Side-chain replacements in a nanobody against a YlbF family regulator

The starting design was a nanobody (VHH) modelled against a largely helical surface of a YlbF family regulator from Coprobacillaceae.

Target sequence: MIYDSIKELIDAIKEEECFKNYHSSLSVFDHPDVKSLMNEMNRLKEEKEDLARFGSYCDTSHIQQRITDIRRELYRLPEMNAYLESYSELNKMLDEITDIVFDDISDELAKGRIGRSYARYSR

Starting nanobody: QVQLQESGGGLVQPGGSLRLSCAASGSFFSIEDYGWYRQPPGKQREWVATISSRKNTKYADSVKGRFAISRDNAKNTVYLQMNDLKPEDTAVYYCNADSWLGDSWGQGTQVTVSS

In silico complex, binder last:
């Protein structure tokens, strides 16, 4: 069954060193204020993104400065670097798995529809 | 410090295509958002496209349906596929990284669309 294979994949991911490093790095959120600063930063990033659609009508420099200040404060914690490194490695692995599975399936579906130009996928 | 290096610009006829690349180093690439901006001659820099760490994409109305942003997290590279190019797309194109190690910009690559 496909769902048994998915469970096996999930179990294999949890045994990877990058997953274990990520899981142990979550202790960074035990520090006071880390959650609230991360939440504020994420809210500000959403606000900046929304305002960017208006182009020259909106100045986002104040928002960017606050994001930068939050990142600087969080980055003083040695555990923050471990969190960012391990999260980046884990996300890279998950993206590679996704690309292998869904790009191969997408190629097969495209072959079954019509002939296609040789526009290449960027990988 | 994040470093960004754009490539792929050039001179192209209207209706043509170009693919821009932006190689990133010194960053936590796979968890960071990337974007393309452009500065037309005599105008302010304007937003073109954004791609999130989760590969969600957004586009300026002027390029929707013609441009496609993508990323390759294994190569730490962001791409901008530009199709059906028009003279108004003539600009210096800049890659931008919203990184934990700093908000960074590339040096830019010139795209010129003329007959």
């Amino acid at each position: 069954m496909i769902y048994d294979s998915i469970k096996e994949l999930i179990d294999a991911i949890k045994e990877e060193e990058c997953f274990k490093n990520y899981h142990s790095s979550l202790s960074v959120f035990d520090h006071p204020d880390v959650k609230s600063l991360m939440n504020e930063m994420n809210r500000l990033k959403e606000e900046k993104e929304d305002l960017a659609r208006f182009g020259s009508y909106c100045d986002t420099s104040h928002i960017q400065q606050r994001i930068t200040d939050i990142r600087r404060e969080l980055y003083r914690l040695p555990e923050m670097n471990a969190y960012l490194e391990s999260y980046s490695e884990l996300n890279k692995m998950l993206d590679e798995i996704t690309d292998i599975v869904f790009d191969d399936i997408s190629d097969e579906l495209a072959k079954g529809r019509i002939g296609r130009s040789y526009a290449r996928y960027s990988r | 410090q994040v470093q960004l290096q754009e490539s792929g610009g050039g001179l192209v006829q209207p209706g043509g295509s170009l693919r821009l690349s932006c190689a990133a180093s010194g960053s936590f690439f796979s968890i960071e958002d990337y974007g393309w901006y452009r500065q037309p001659p005599g105008k302010q820099r304007e937003w073109v496209a954004t791609i999130s760490s989760r590969k969600n994409t957004k586009y300026a109305d002027s390029v929707k349906g013609r441009f496609a942003i993508s990323r390759d997290n294994a190569k730490n590279t962001v791409y901008l596929q530009m199709n059906d190019l028009k003279p108004e797309d003539t600009a210096v194109y800049y890659c931008n990284a919203d990184s934990w190690l700093g908000d960074s910009w590339g040096q830019g690559t010139q795209v010129t669309v003329s007959s």

Numbering runs sequentially along each chain, without an antibody scheme. All structures and changes in binding described here were computed, and none was observed experimentally.

The binder's CDR1 lay along a target helix: F28 and I31 rested around L84 and S88, while S30 hydrogen-bonded to S88 and N91. In CDR3, W100 sat among the target's M38, M41, R71, L74, M80 and L84, L101 leaned on Y75, and D98 formed a salt bridge with R71. In CDR2, K58 paired with the target's E49, close to R53. From the framework, W47 touched target R53 and N73 hydrogen-bonded to target D95.

Each design was built on the reference, meaning the best design so far, and compared with it. Replacements always refer to the binder.

1. F28Y+L101Y underperformed the starting design in silico. Y28 kept the phenylalanine's contacts with target L84, E85 and S88, and Y101 lay on target Y75 as the leucine had. Neither hydroxyl gained a hydrogen bond, but the contacts offered no clear explanation for the decline.

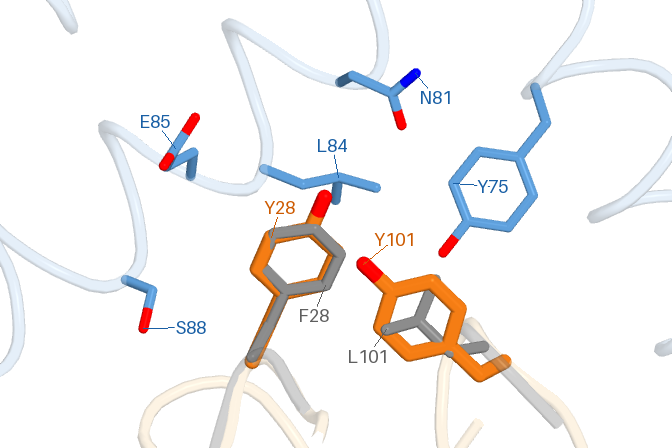
F28Y+L101Y near target Y75, L84, E85 and S88, with old side chains gray, new ones orange and target residues blue. The close-ups each come from a single predicted structure, whose polar contacts are dashed; the description keeps to bonds found in a majority of the models.

2. W100F+D103K underperformed by a wide margin in silico and could not be placed reliably on the target. W100 had filled a mostly hydrophobic pocket, whereas D103 only grazed target Q64. A smaller ring may have left that pocket underfilled, though the charge reversal at 103 could also have contributed.

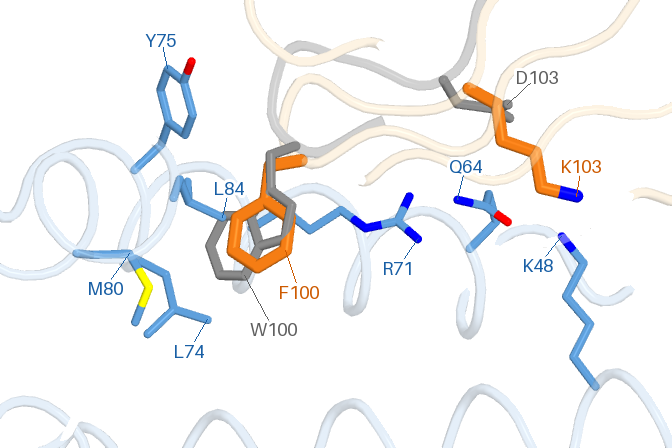
W100F+D103K with target Q64, R71, L74, M80 and L84.

3. S30V+T50V performed about as well as the reference in silico and was not kept. Valine gave up the serine's hydrogen bonds to target S88 and N91 and lay against N91 and K92. V50 lost a marginal contact with target E49. Nonpolar contact at 30 may have compensated for the missing bonds.

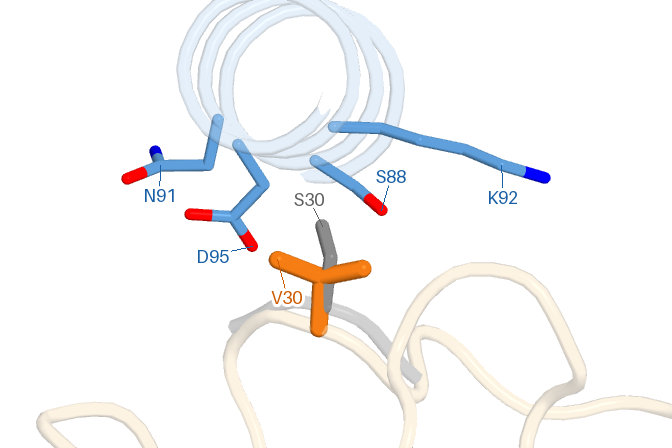
S30V beside target S88, N91 and K92.

4. With S30R+D98S, the design greatly underperformed in silico, and its placement was uncertain. A long, positive side chain replaced the small serine near target K92, and the acid that had paired with target R71 was gone. Either could have upset the fit.

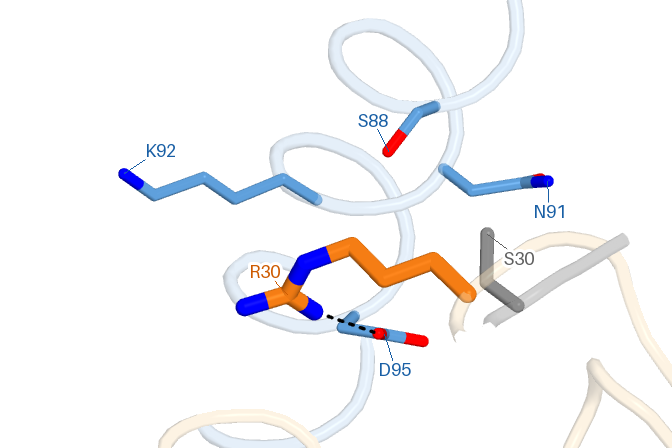
S30R with target S88, N91, K92 and D95.

5. K58E+D103Q outperformed the starting design in silico and became the reference. K58 had paired with target E49 at the price of lying near the positive R53. Glutamate turned that like-charge encounter into a salt bridge with R53, although binder W47 lost contact there. Q103, in CDR3, settled against target Q64, which the aspartate had only brushed. Both changes plausibly helped, and both were carried forward.

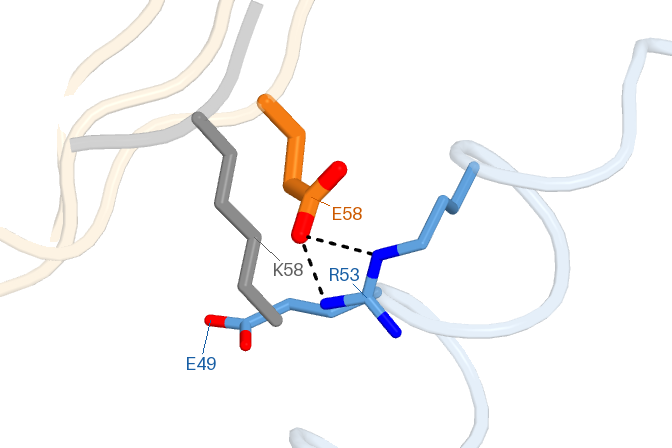
K58E beside target E49 and R53.

6. F28T+I31L fell far short of the reference in silico. T28 held none of the ring's contacts, and L31 kept target L84 and S88 but lost Y87. The binder shifted, and several hydrogen bonds from its S30 disappeared. The original side chains had probably helped seat CDR1 on the helix.

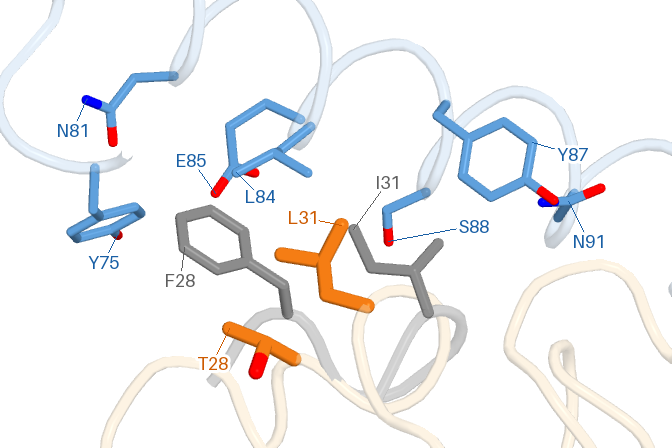
F28T+I31L with target L84, E85, Y87 and S88.

7. I31G+K55G underperformed heavily in silico, with no dependable binding arrangement. Glycine removed both the isoleucine that covered target L84, Y87 and S88 and the CDR2 lysine that paired with target D95. Lost contacts and more flexible loops were both plausible causes.

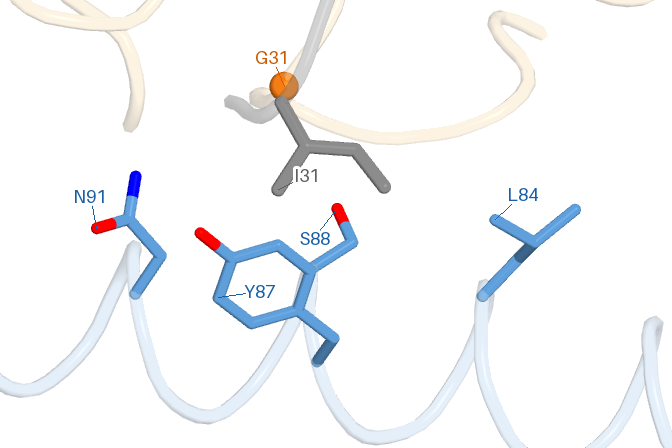
I31G near target L84, Y87 and S88, with the variant laid onto the earlier design's pose.

8. For F28T+E58Y, the result was severe underperformance in silico. Y58 traded the salt bridge for contact with target E49, A52 and R53, including a hydrogen bond to E49. T28 reached target L84 and E85 but not S88, and binder S30 lost its hold on target N91. Since contact broadened at 58, the weakened CDR1 seemed the likelier cause.

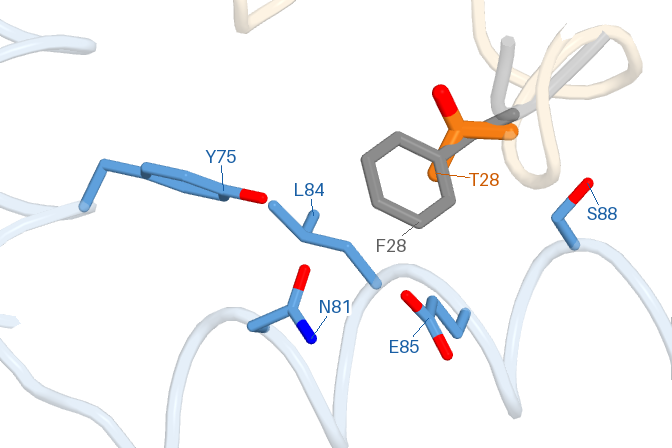
F28T near target L84, E85 and S88.

9. F28L+S99T underperformed in silico. Leucine kept target L84 and E85 but lost S88. T99 retained the hydrogen bond to target R71, as suited a bond made through the backbone. New polar contacts from binder S27 and D98 apparently did not offset the changes, perhaps because leucine covered the helix less well than a flat ring.

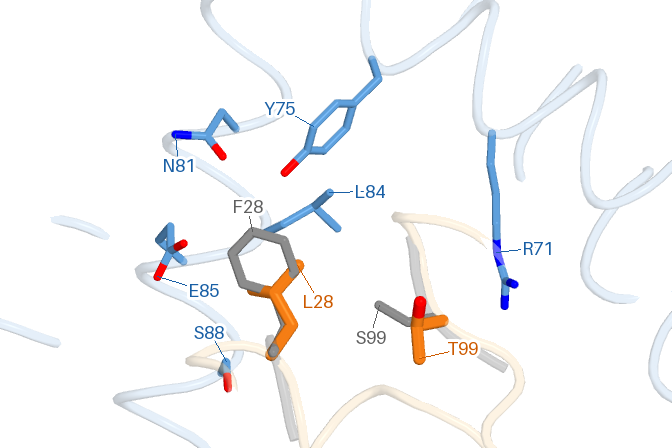
F28L+S99T with target R71, L84, E85 and S88.

10. S52N+E58W outperformed the reference in silico and took its place. The longer N52 hydrogen-bonded to target E49, which serine had scarcely reached. W58 gave up the salt bridge and spread across target E49, A52 and R53; a broad ring can cover an alanine and the carbon stems of charged neighbours. The binder also gained salt bridges from R54 to target E49 and from D98 to target K48. Both replacements were kept, with their separate shares unresolved.

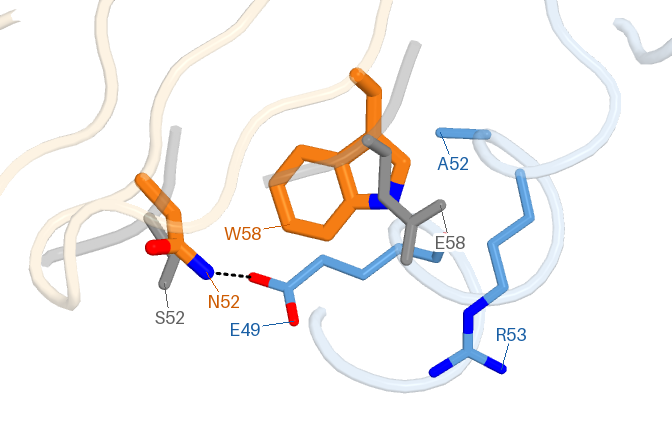
S52N+E58W with target E49, A52 and R53.

11. Y59H+D98A underperformed the new reference sharply in silico. D98 had formed salt bridges with target K48 and R71 and a hydrogen bond with Q64; alanine kept only the backbone bond to R71. Binder D33 also lost its salt bridge with target K45. Because Y59 had merely skimmed target G55, the missing acid was the stronger suspect, as design 4 also suggested.

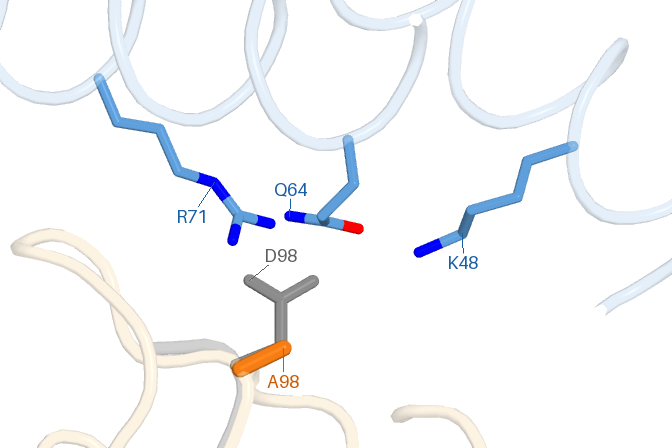
D98A with target K48, Q64 and R71.

12. In silico, F28W+Y59N underperformed. In this reference F28 lay on target Y75, L84 and E85. Tryptophan kept all of these, adding contact with S88 and a hydrogen bond to E85. N59 lost a faint contact with target G55, and binder R54 parted from target E49. The cost may have arisen in CDR2, but richer contacts at 28 had not ensured a better design.

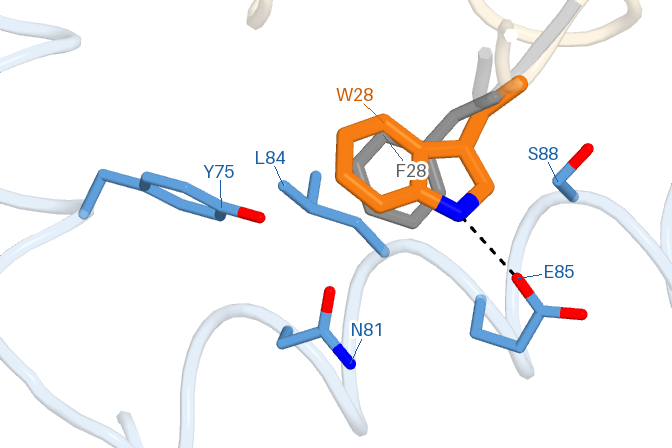
F28W with target Y75, L84, E85 and S88.

13. D33E+L101I was a large step down in silico. The longer acid in CDR1 paired with target K48 instead of K45, while I101 still touched target Y75. The binder shifted, and its F29 took over the patch that F28 had occupied. Preserving charge and hydrophobicity had not preserved the fit, suggesting that length or branching mattered.

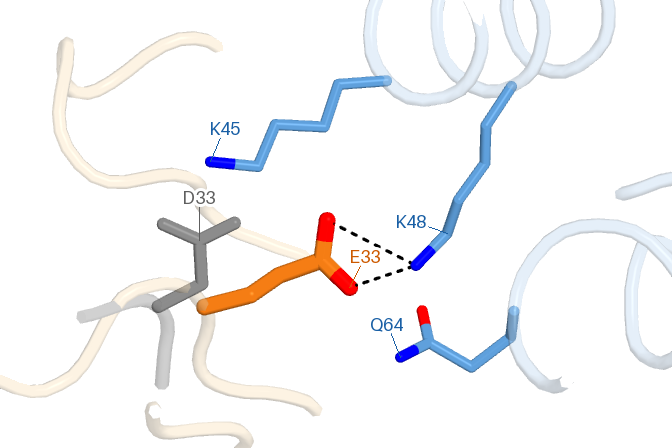
D33E near target K45 and K48.

14. The design carrying F28Y+S30N underperformed badly in silico. Y28 kept the ring's contacts and added hydrogen bonds to target Y75 and N81. N30, however, retained only the bond to the backbone of target S88, losing N91 and K92, and binder I31 came away from S88. Asparagine may have fitted poorly where the more compact serine and valine had been accommodated.

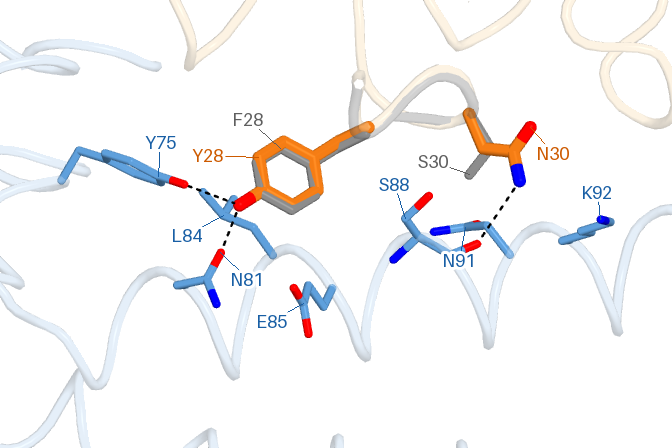
F28Y+S30N with target Y75, N81, S88 and N91.

15. F28I+S30N also underperformed by a large margin in silico. The binder moved, leaving I28 without a stable contact and carrying N30 over to target Y75. Binder I31 lost target L84, Y87 and S88, while F29 moved onto L84 and E85. The return of a phenylalanine to that patch suggested a preference for an aromatic ring there.

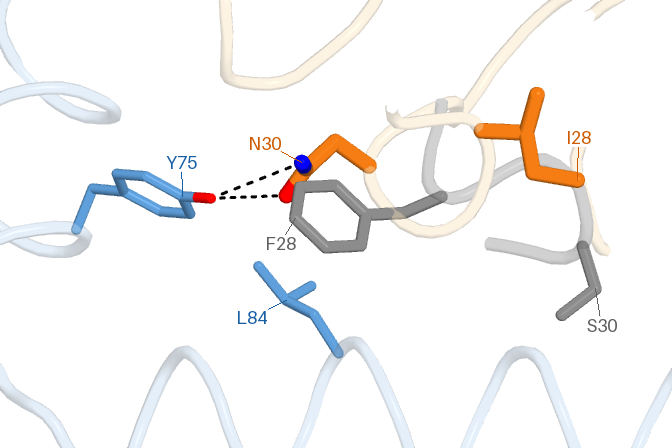
F28I+S30N near target Y75 and L84, with the old binder laid onto the new pose.

16. D33N+S53I trailed far behind the reference in silico. Neutral N33 lost the salt bridge with target K45, and I53, in CDR2, only grazed target Y87 and N91. Again the binder shifted and its F29 displaced F28. Together with design 13, this suggested that the short acid helped hold CDR1 in register, despite its nearness to the negative target E49.

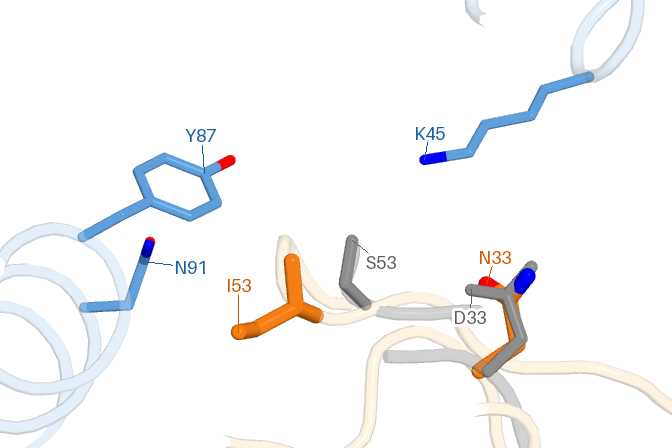
D33N+S53I with target K45, Y87 and N91.

17. With I31W+S99Q came marked underperformance in silico. W31 touched target L84 and Y87 but lost S88 and N91, while Q99 made a backbone hydrogen bond to target R71. The binder shifted, and its W100 lost target M38 and M80. The bulky ring at 31 may have pried the neighbouring loop partly out of its pocket.

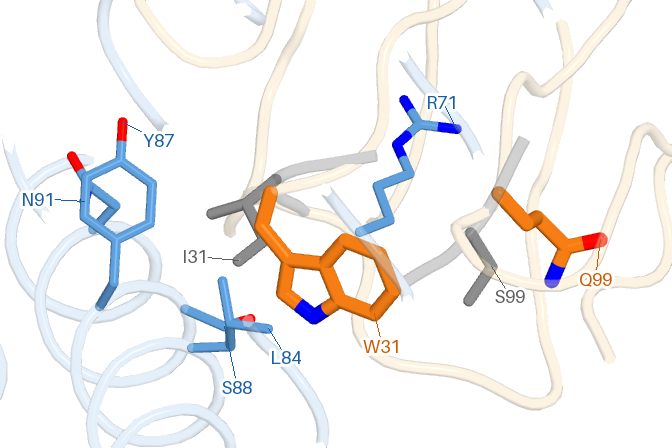
I31W+S99Q with target R71, L84, Y87 and S88.

18. F28T+I31V underperformed drastically in silico. T28 only brushed target K92, and V31 made no lasting contact. In the shifted arrangement binder S30 lost its hydrogen bonds to target S88, and F29 again moved onto target L84 and E85. As in design 6, changing both hydrophobic residues seemed to unseat the loop.

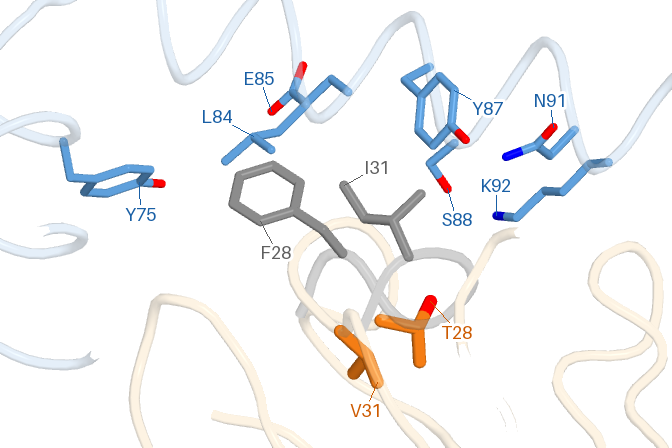
F28T+I31V with target L84, E85, Y87 and K92.

19. S30E+S53N underperformed the reference in silico. E30 lay against target S88, N91 and K92, but kept none of the serine's hydrogen bonds and formed no salt bridge with K92. N53 barely reached target K45, and binder K55 lost its pairing with target D95. The added acid near D95 may have disturbed that region.

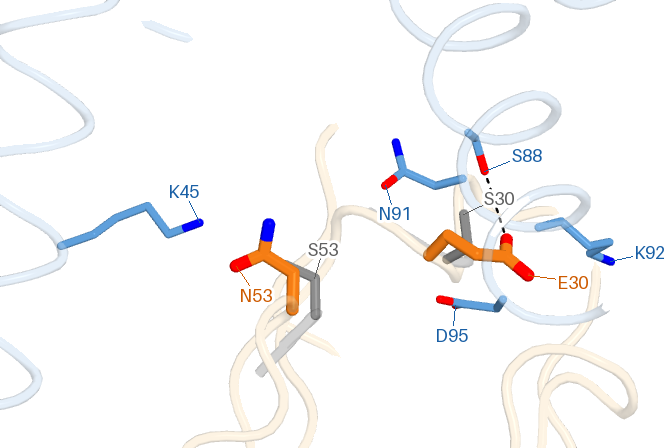
S30E+S53N with target K45, S88, N91, K92 and D95.

The best design overall was design 10, carrying S52N+K58W+D103Q relative to the start. It far outperformed the starting design in silico, and its interface was predicted with confidence.

Final nanobody: QVQLQESGGGLVQPGGSLRLSCAASGSFFSIEDYGWYRQPPGKQREWVATINSRKNTWYADSVKGRFAISRDNAKNTVYLQMNDLKPEDTAVYYCNADSWLGQSWGQGTQVTVSS

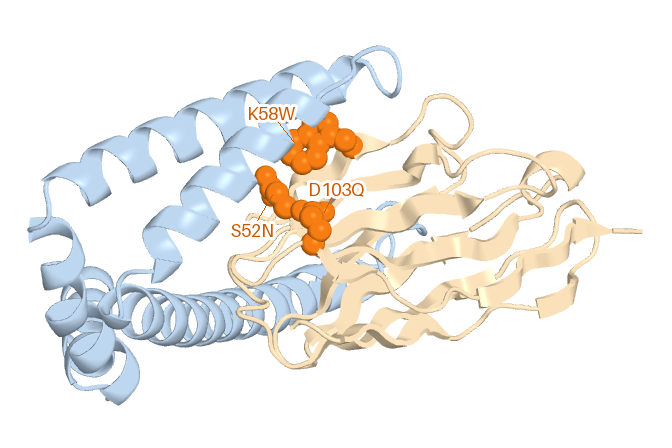
The final complex, with the target pale blue, the binder pale orange and side chains that differ from the start as orange spheres.

The predictions favored a binder with hydrophobic anchors bordered by well-placed polar groups. Tryptophan at 100 filled the pocket around target M38, M41, L74, M80 and L84, with leucine at 101 on target Y75. Along the target helix from L84 to N91, the preferred CDR1 had phenylalanine at 28, isoleucine at 31 and a small residue at 30, where serine supplied hydrogen bonds and valine had been tolerated in an earlier reference.

On the charged face, the predictions favored aspartate at 98 for target K48 and R71, aspartate at 33 for target K45, and lysine at 55 for target D95. Tryptophan at 58 covered target E49, A52 and R53, while asparagine at 52 and arginine at 54 engaged E49. Glutamine at 103 was retained, though it had no firm contact in the final model.

The changes to avoid, by these predictions, were losing the ring at 28, reshaping 31, placing larger polar side chains at 30, shrinking 100, altering the acid at 33 and neutralizing 98. Because replacements always came in pairs, each single-position preference remained an inference.